# Side-chain replacements in an antibody against a DUF6894 domain

A surface that mixes carboxylates with exposed hydrocarbon poses a chemical problem: a binder must cover the nonpolar patches while compensating the charged groups for the water they lose. The target, a DUF6894 domain-containing protein from Alphaproteobacteria, presented such a site across strands, loops and a helix. The binder was an antibody Fv.

Target sequence: MPKYFIDVAEGTHFIEDEVGTILPDRESGRQVALQSLSDMIKEDLPTGENQTFIATVRDEQGEESYCAKITLSARSSTPLA

Starting design: VH: DVQLQESGPGLVKPSQSLSLTCTVTGYDITSYGYYNWIRQFPGNKLEWMGYISFAGQTEYNPSLKSRISITRDTSKNQFFLQLNSVTTEDTATYYCAIKLFGREYWGQGTLVTVSA VL: DIVLTQSPTIMSVSPGEKVTLTCSASSSGNSNYFYWYQQKPGSSPKVWIYSASNLASGVPARFSGSGSGTSYSLTISSMEAEDAASYFCLQYKDDSYTFGGGTKLELK

Backbone model:
Amino acid sequence: MPKYFIDVAEGTHFIEDEVGTILPDRESGRQVALQSLSDMIKEDLPTGENQTFIATVRDEQGEESYCAKITLSARSSTPLA
Amino acid sequence: DVQLQESGPGLVKPSQSLSLTCTVTGYDITSYGYYNWIRQFPGNKLEWMGYISFAGQTEYNPSLKSRISITRDTSKNQFFLQLNSVTTEDTATYYCAIKLFGREYWGQGTLVTVSA
Amino acid sequence: DIVLTQSPTIMSVSPGEKVTLTCSASSSGNSNYFYWYQQKPGSSPKVWIYSASNLASGVPARFSGSGSGTSYSLTISSMEAEDAASYFCLQYKDDSYTFGGGTKLELK
């Protein structure tokens, strides 16, 4: 069974998976990446109005098999000062 | 709100096994992450003991590999440490911790004393 | 087999002074897998810097991290009372994590 690495990015901050995990197939890697994005947003609410969250599945050869991106675009109804 | 709580006996006799439980709330232990045991000796030195991954795979500190086991029960959302053949040198505060997306969640720690 | 050495074991610093803590490795590692932890008495360690130079969430901007290979530093641009704590480096290499011995940073 292949080994997969789940790298994540939040804005300009990139976190490379140093360990990696053996998963049965590419579909398992895809599901882990999507769940990771959901958990990342739940745990770390963005401080700005535009934010990007990326999860990337990488194999042992360093090749990307899946990439998912969530973009937050928000604005406030600004009161007049 | 991810929380971790260590539990188990605070006193263990030499040559016996040390067994600890980490109970995790607010995060499913089958979700992405690495579920670690770390201990801190008198004198404050830290030692990584090992992990079990979200997929159930383990890695151990080579210095402990002959006597350590890390397992889990996903239905109770718990993971476990067993350290066999303990000596007084295994007296330490034991922490469980999750490494997750550049974030870490640690338990409060539990002191285990190995004494006759 | 990697050994991380932190010196000195205790450092006393006056408020407002620049602080540099060092961590030396016995062999070269990937800086992406290098961490600093802060620990205050009675509390568990907290990740402070990850990937050698990235501040963990909530860490004041006066902290910075640098280094690669066998030599790493944590810098505080201006010492504050709340920064008094023990600091540990950590490296992942060869399928294991290794902590440094720690430096206790005290306010003079």
């Amino acid at each position: 069974m292949p080994k997969y690495f789940i790298d994540v990015a939040e804005g300009t901050h990139f976190i490379e998976d140093e360990v990696g995990t053996i998963l049965p197939d590419r579909e398992s890697g895809r599901q882990v990446a999507l769940q990771s994005l959901s958990d990342m947003i739940k745990e770390d609410l963005p401080t700005g109005e535009n934010q990007t969250f990326i999860a990337t599945v990488r194999d042992e050869q360093g090749e990307e098999s899946y990439c998912a991106k969530i973009t937050l675009s928000a604005r406030s109804s600004t009161p007049l000062a | 709100d991810v929380q971790l709580q260590e539990s188990g006996p605070g006193l263990v006799k030499p040559s016996q096994s040390l067994s600890l439980t980490c109970t995790v709330t607010g995060y499913d232990i089958t979700s992405y992450g690495y579920y670690n045991w770390i201990r801190q000796f008198p004198g404050n030195k830290l030692e990584w003991m090992g992990y079990i991954s979200f997929a159930g795979q383990t890695e151990y500190n080579p210095s402990l590999k002959s006597r350590i086991s890390i397992t889990r029960d996903t239905s109770k959302n718990q993971f476990f440490l067993q350290l066999n053949s303990v000596t007084t040198e295994d007296t330490a505060t034991y922490y469980c911790a999750i490494k997750l997306f550049g974030r870490e969640y640690w338990g409060q720690g539990t002191l285990v004393t190995v004494s006759a | 087999d990697i050994v991380l050495t932190q010196s000195p074991t205790i450092m006393s610093v006056s408020p407002g002074e620049k602080v540099t803590l060092t961590c030396s490795a016995s062999s070269s590692g990937n800086s992406n897998y290098f961490y600093w932890y802060q620990q205050k008495p009675g509390s568990s360690p907290k990740v402070w810097i990850y990937s050698a130079s990235n501040l963990a969430s909530g860490v004041p901007a006066r902290f910075s991290g640098s280094g690669s290979g066998t030599s790493y530093s944590l810098t505080i641009s201006s010492m504050e009372a709340e920064d008094a704590a023990s600091y540990f480096c950590l490296q992942y290499k060869d399928d294991s994590y290794t902590f440094g011995g720690g430096t206790k940073l005290e306010l003079k």

All structures and outcomes were computational predictions for the interface, not measurements. Numbering is sequential along each chain. Binder residues are labelled heavy or light, and unlabelled residues belong to the target. Each variant was compared with the parent, the best design at that point, and its replacements were carried forward only where stated.

## Heavy p.Arg103Glu

Heavy Arg103, in CDR-H3, formed a salt bridge with Asp44. In comparison to the parent, the variant carrying p.Arg103Glu showed a loss of predicted affinity. The glutamate lay close to Asp44, probably turning attraction into repulsion, and heavy Tyr32 also lost its hydrogen bond to the Ile6 backbone.

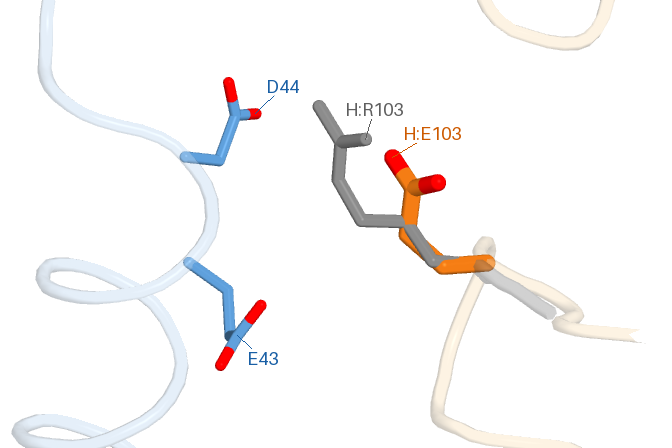
Heavy p.Arg103Glu beside Glu43 and Asp44, with the old side chain gray, the new one orange and target residues blue. In every panel, a dashed line is a polar contact in that particular model; some don't hold up in repeat predictions, and the text doesn't count them.

## Heavy p.Gln57Tyr and p.Gly102Tyr

Heavy Gln57, in CDR-H2, lay against Ile22 and hydrogen-bonded to its backbone, while heavy Gly102, in CDR-H3, grazed Ile15. Relative to the parent, p.Gln57Tyr with p.Gly102Tyr made a poorer predicted binder. Heavy Tyr57 kept the packing but not the bond. Heavy Tyr102 met Glu10, His13 and Ile15 and bonded to the Glu10 backbone, but heavy Tyr27 left Asp39 and heavy Tyr32 left Val32. The losses apparently outweighed the gains, although neither replacement could be blamed alone.

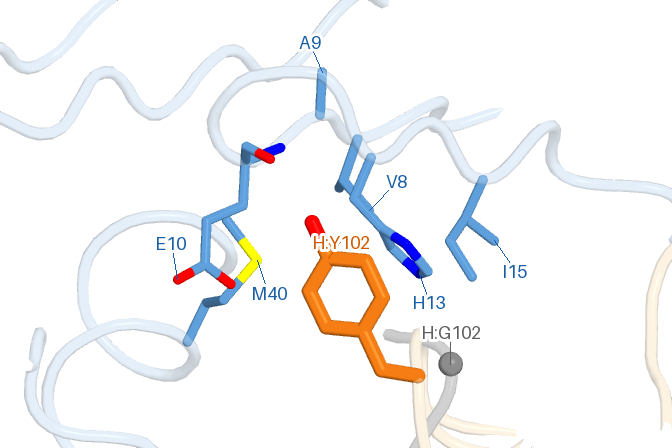
Heavy p.Gly102Tyr near Glu10, His13 and Ile15.

## Heavy p.Ala55Tyr

Heavy Ala55, in CDR-H2, only brushed Thr21, Ile22 and Leu23. With p.Ala55Tyr engineered into the binder, the target was predicted to find it an essentially unchanged partner. The ring rested on Leu23 and Pro24, but this added contact brought no evident benefit.

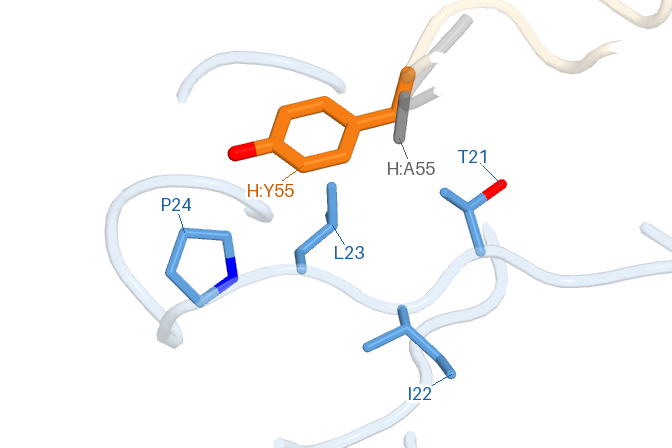
Heavy p.Ala55Tyr beside Thr21, Ile22, Leu23 and Pro24.

## Heavy p.Ser31Leu

Heavy Ser31, in CDR-H1, made marginal contact with Asp39 of the helix. Following p.Ser31Leu, the target was predicted to be bound far worse than by the parent. The variant could not be placed reliably, so no contacts explained the result. A nonpolar group may have been ill suited to the neighbouring carboxylate.

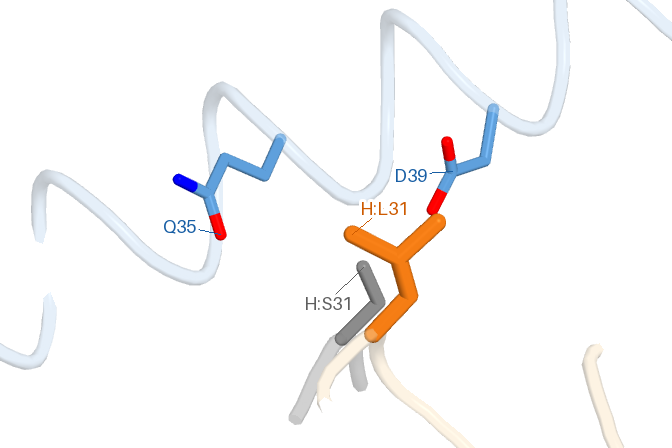
Heavy p.Ser31Leu near Gln35 and Asp39.

## Heavy p.Ser31Arg

The same heavy serine, at the edge of Asp39, was next replaced with arginine. As long as p.Ser31Arg was included, the variant was expected to outbind the parent. The arginine lay along Gln35 and formed a salt bridge with Asp39. Since leucine had fared badly, charge pairing was a likelier cause than bulk. This variant became the parent.

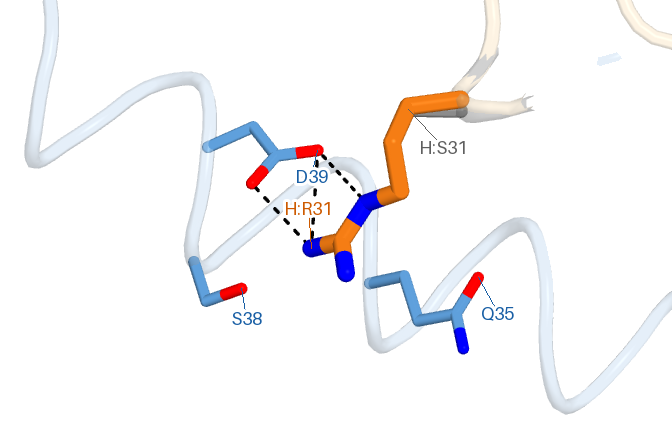
Heavy p.Ser31Arg near Gln35, Ser38 and Asp39.

## Heavy p.Phe54Leu

Heavy Phe54, in CDR-H2, covered Thr21, Leu23 and Val32. Per the model, p.Phe54Leu probably lowered affinity. Leucine retained Thr21 and Val32 but missed Leu23, suggesting that the broader ring was needed to span this patch between loop and helix.

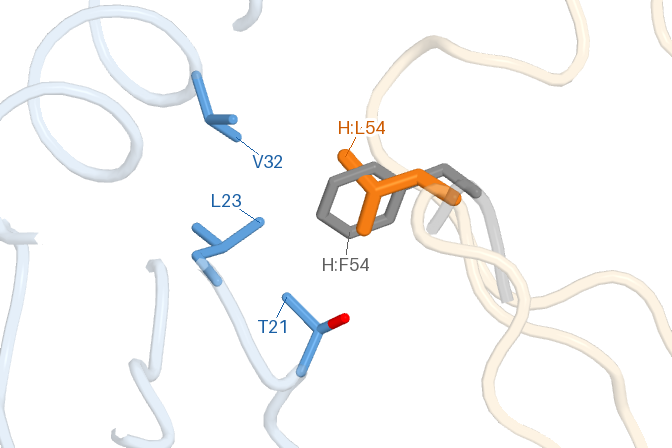
Heavy p.Phe54Leu among Thr21, Leu23 and Val32.

## Heavy p.Tyr51Trp

Heavy Tyr51, in CDR-H2, rested against Val19. Compared with the parent, the p.Tyr51Trp variant showed reduced computed affinity. Tryptophan still met Val19, but heavy Tyr34 lost its hydrogen bond to Asp17 and heavy Phe101 its contact with Asp39. The larger ring may have unsettled the surrounding fit.

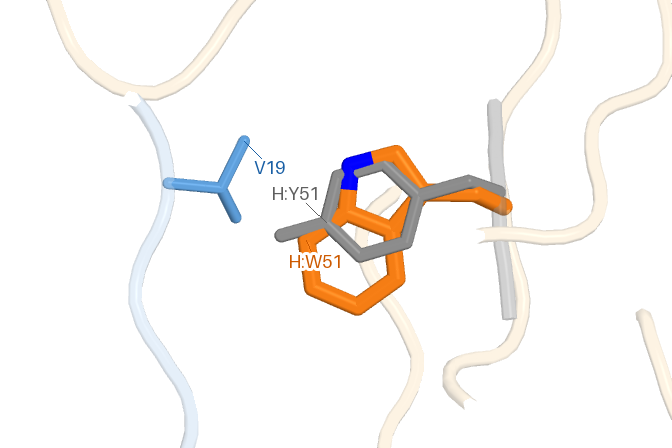
Heavy p.Tyr51Trp beside Val19.

## Heavy p.Tyr32Leu

In the parent, heavy Tyr32 of CDR-H1 packed against Ile6 and Val32 and hydrogen-bonded to Asp17. The replacement p.Tyr32Leu made a roughly equivalent predicted binder. Leucine kept both nonpolar contacts and added Ser36 while giving up Asp17, so the hydrogen bond appeared dispensable.

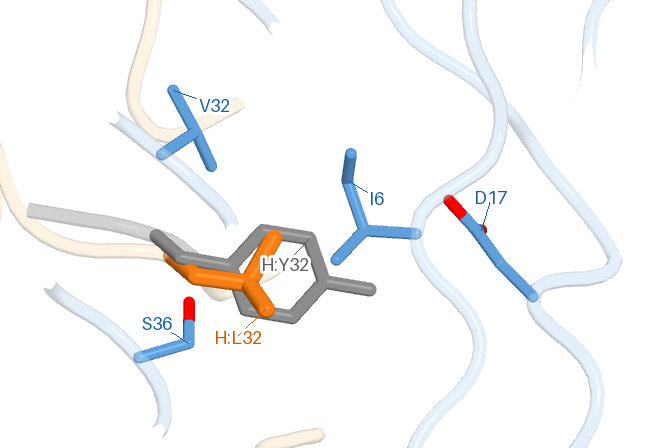
Heavy p.Tyr32Leu among Ile6, Asp17, Val32 and Ser36.

## Light p.Tyr50Met

Light Tyr50, a framework residue, leaned on Ile15. Once p.Tyr50Met was introduced, the target was expected to find the binder about as tight a partner as before. Methionine made no persistent target contact, implying that the original packing contributed little.

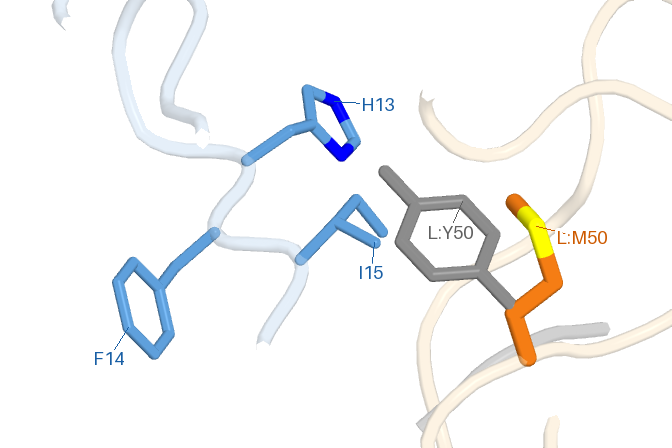
Light p.Tyr50Met near His13, Phe14 and Ile15.

## Heavy p.Tyr32Phe

Heavy Tyr32, lying against Ile6 and Val32, next lost the hydroxyl that bonded to Asp17. Following p.Tyr32Phe, the target was bound better in the prediction than by the parent. Phenylalanine packed against all three residues. It plausibly avoided the cost of burying a hydroxyl while filling the space more fully than leucine. This variant became the parent.

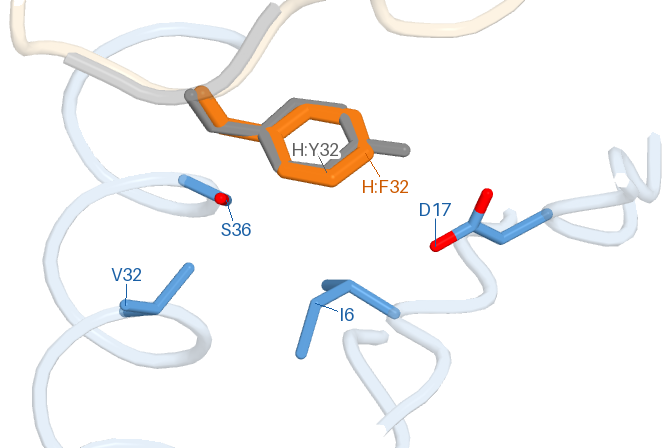
Heavy p.Tyr32Phe among Ile6, Asp17, Val32 and Ser36.

## Light p.Tyr33His

Light Tyr33, in CDR-L1, lay against Glu16 and Glu18. With p.Tyr33His included, the variant was predicted to track the parent closely. Histidine kept the Glu18 contact and hydrogen-bonded to Glu16, while bonds from light Asn32 to Glu16 and from light Tyr50 to His13 disappeared. These changes may have cancelled.

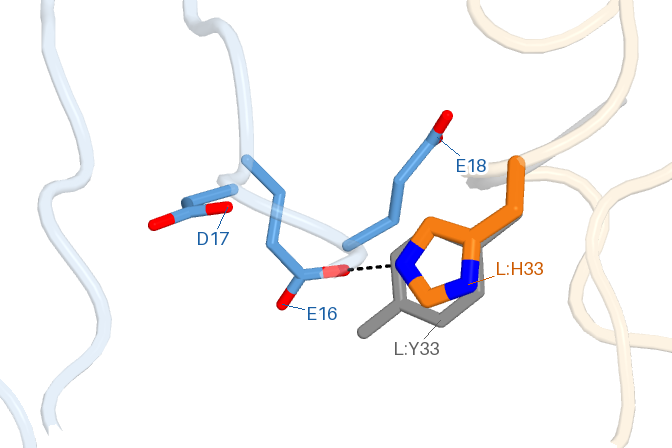
Light p.Tyr33His beside Glu16, Asp17 and Glu18.

## Heavy p.Ser53Leu and p.Leu100Arg

Heavy Ser53, in CDR-H2, scarcely reached Thr21, and heavy Leu100, in CDR-H3, had no consistent target contact. Per the model, p.Ser53Leu with p.Leu100Arg probably boosted affinity. Heavy Leu53 covered Val19 and Thr21, and heavy Arg100 formed a salt bridge with Glu43. Heavy Tyr34 meanwhile traded its hydrogen bonds to Thr21 and the Gly20 backbone for one to the Glu18 backbone. Both the nonpolar cover and the ion pair could have helped, but their shares were not separated. Both replacements entered the parent.

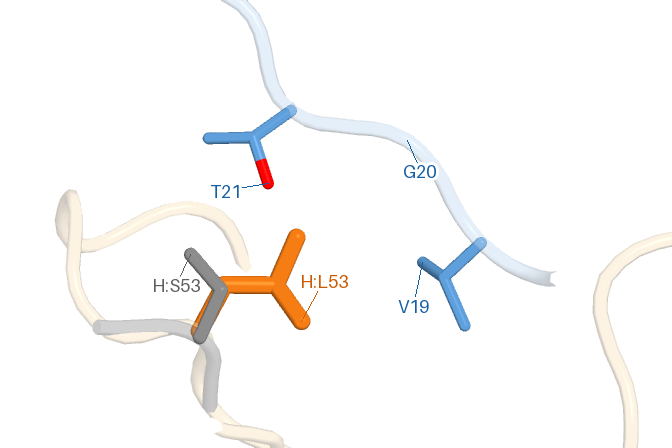
Heavy p.Ser53Leu beside Val19, Gly20 and Thr21.

## Heavy p.Phe32Lys and p.Tyr51Arg

Heavy Phe32 contacted Ile6, Asp17 and Val32, and heavy Tyr51 contacted Val19. Against the parent, the variant carrying p.Phe32Lys and p.Tyr51Arg showed a large loss of predicted affinity. No trustworthy arrangement of the complex emerged. Placing charges against nonpolar side chains may have been costly despite the nearby acids, but neither replacement was tested alone.

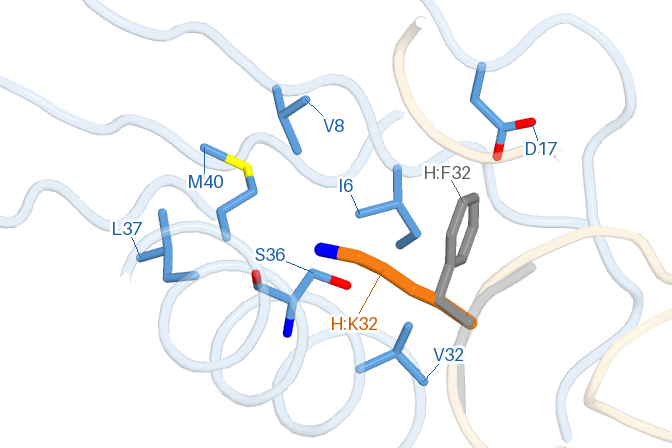
Heavy p.Phe32Lys, laid onto the earlier design's pose, near Ile6, Asp17 and Val32.

## Heavy p.Tyr34Phe

Heavy Tyr34, in CDR-H1, packed against Glu18 and Val19 and hydrogen-bonded to Asp17 and the Glu18 backbone. Relative to the parent, p.Tyr34Phe made a weaker modelled binder. The ring kept its packing but both bonds vanished, and heavy Phe32 lost contact with Asp17. Unlike the hydroxyl at heavy position 32, this one seemed to repay the cost of burial.

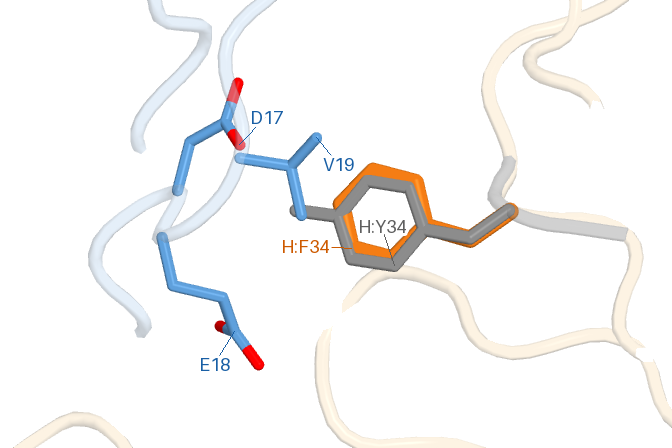
Heavy p.Tyr34Phe beside Asp17, Glu18 and Val19.

## Light p.Tyr97Trp

Light Tyr97, in CDR-L3, lay against Glu18 and hydrogen-bonded to it. With p.Tyr97Trp in place, the target was predicted to find the binder a looser partner. Tryptophan touched Glu18 without bonding to it. Heavy Tyr34 also lost its bond to that residue's backbone, and light Tyr35 its packing there. The indole probably disturbed the tyrosine network around this glutamate.

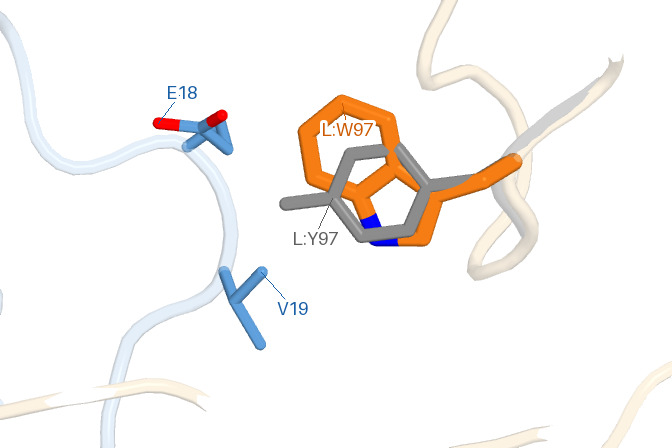
Light p.Tyr97Trp beside Glu18 and Val19.

## Light p.Tyr50Arg

Light Tyr50 still rested on Ile15. Following p.Tyr50Arg, the target was expected to be bound about as well as by the parent. Arginine only skimmed Ile15 and found no acidic partner. As with methionine, the position appeared tolerant.

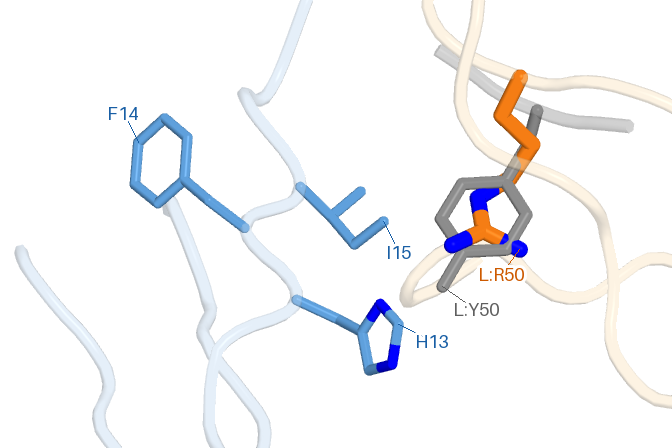
Light p.Tyr50Arg near His13, Phe14 and Ile15.

## The best design and what the target favored

The best design carried heavy p.Ser31Arg, p.Tyr32Phe, p.Ser53Leu and p.Leu100Arg. Its interface was modelled with confidence, and it was predicted to bind far better than the starting design.

Final design: VH: DVQLQESGPGLVKPSQSLSLTCTVTGYDITRFGYYNWIRQFPGNKLEWMGYILFAGQTEYNPSLKSRISITRDTSKNQFFLQLNSVTTEDTATYYCAIKRFGREYWGQGTLVTVSA VL: DIVLTQSPTIMSVSPGEKVTLTCSASSSGNSNYFYWYQQKPGSSPKVWIYSASNLASGVPARFSGSGSGTSYSLTISSMEAEDAASYFCLQYKDDSYTFGGGTKLELK

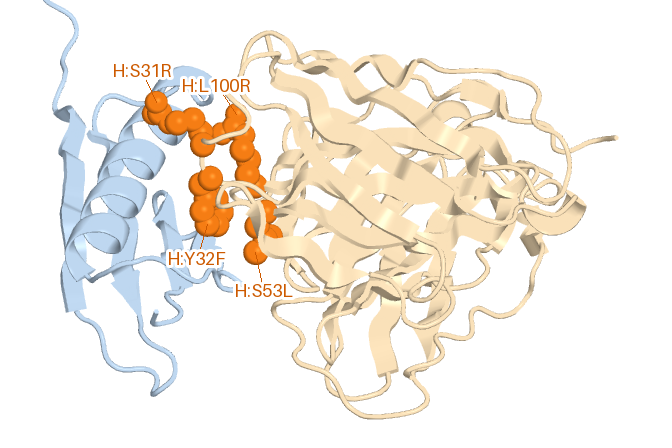
The whole final complex, with the target pale blue, the binder pale orange and side chains differing from the start as orange spheres.

The predictions favored positive charge where it could pair with a carboxylate: heavy Arg31 with Asp39, heavy Arg103 with Asp44 and, on evidence from a double replacement, heavy Arg100 with Glu43. The nonpolar patches favored phenylalanine at heavy 32, against Ile6 and Val32, and at heavy 54, reaching Leu23. Heavy Leu53, also supported only jointly, joined heavy Tyr51 over Val19. Heavy Phe101 covered Val8 and Met40 but was never varied. The acidic loop around Asp17 and Glu18 favored tyrosine hydroxyls at heavy 34 and light 97, whereas heavy 55 and light 33 and 50 tolerated the replacements tried without gain.

The predictions argued against an acid facing Asp44, leucine beside Asp39, tryptophan at heavy 51 or light 97, and the paired tyrosines at heavy 57 and 102. They also disfavored basic side chains placed together at heavy 32 and 51, suggesting that even this acidic target needed its nonpolar patches met by uncharged groups.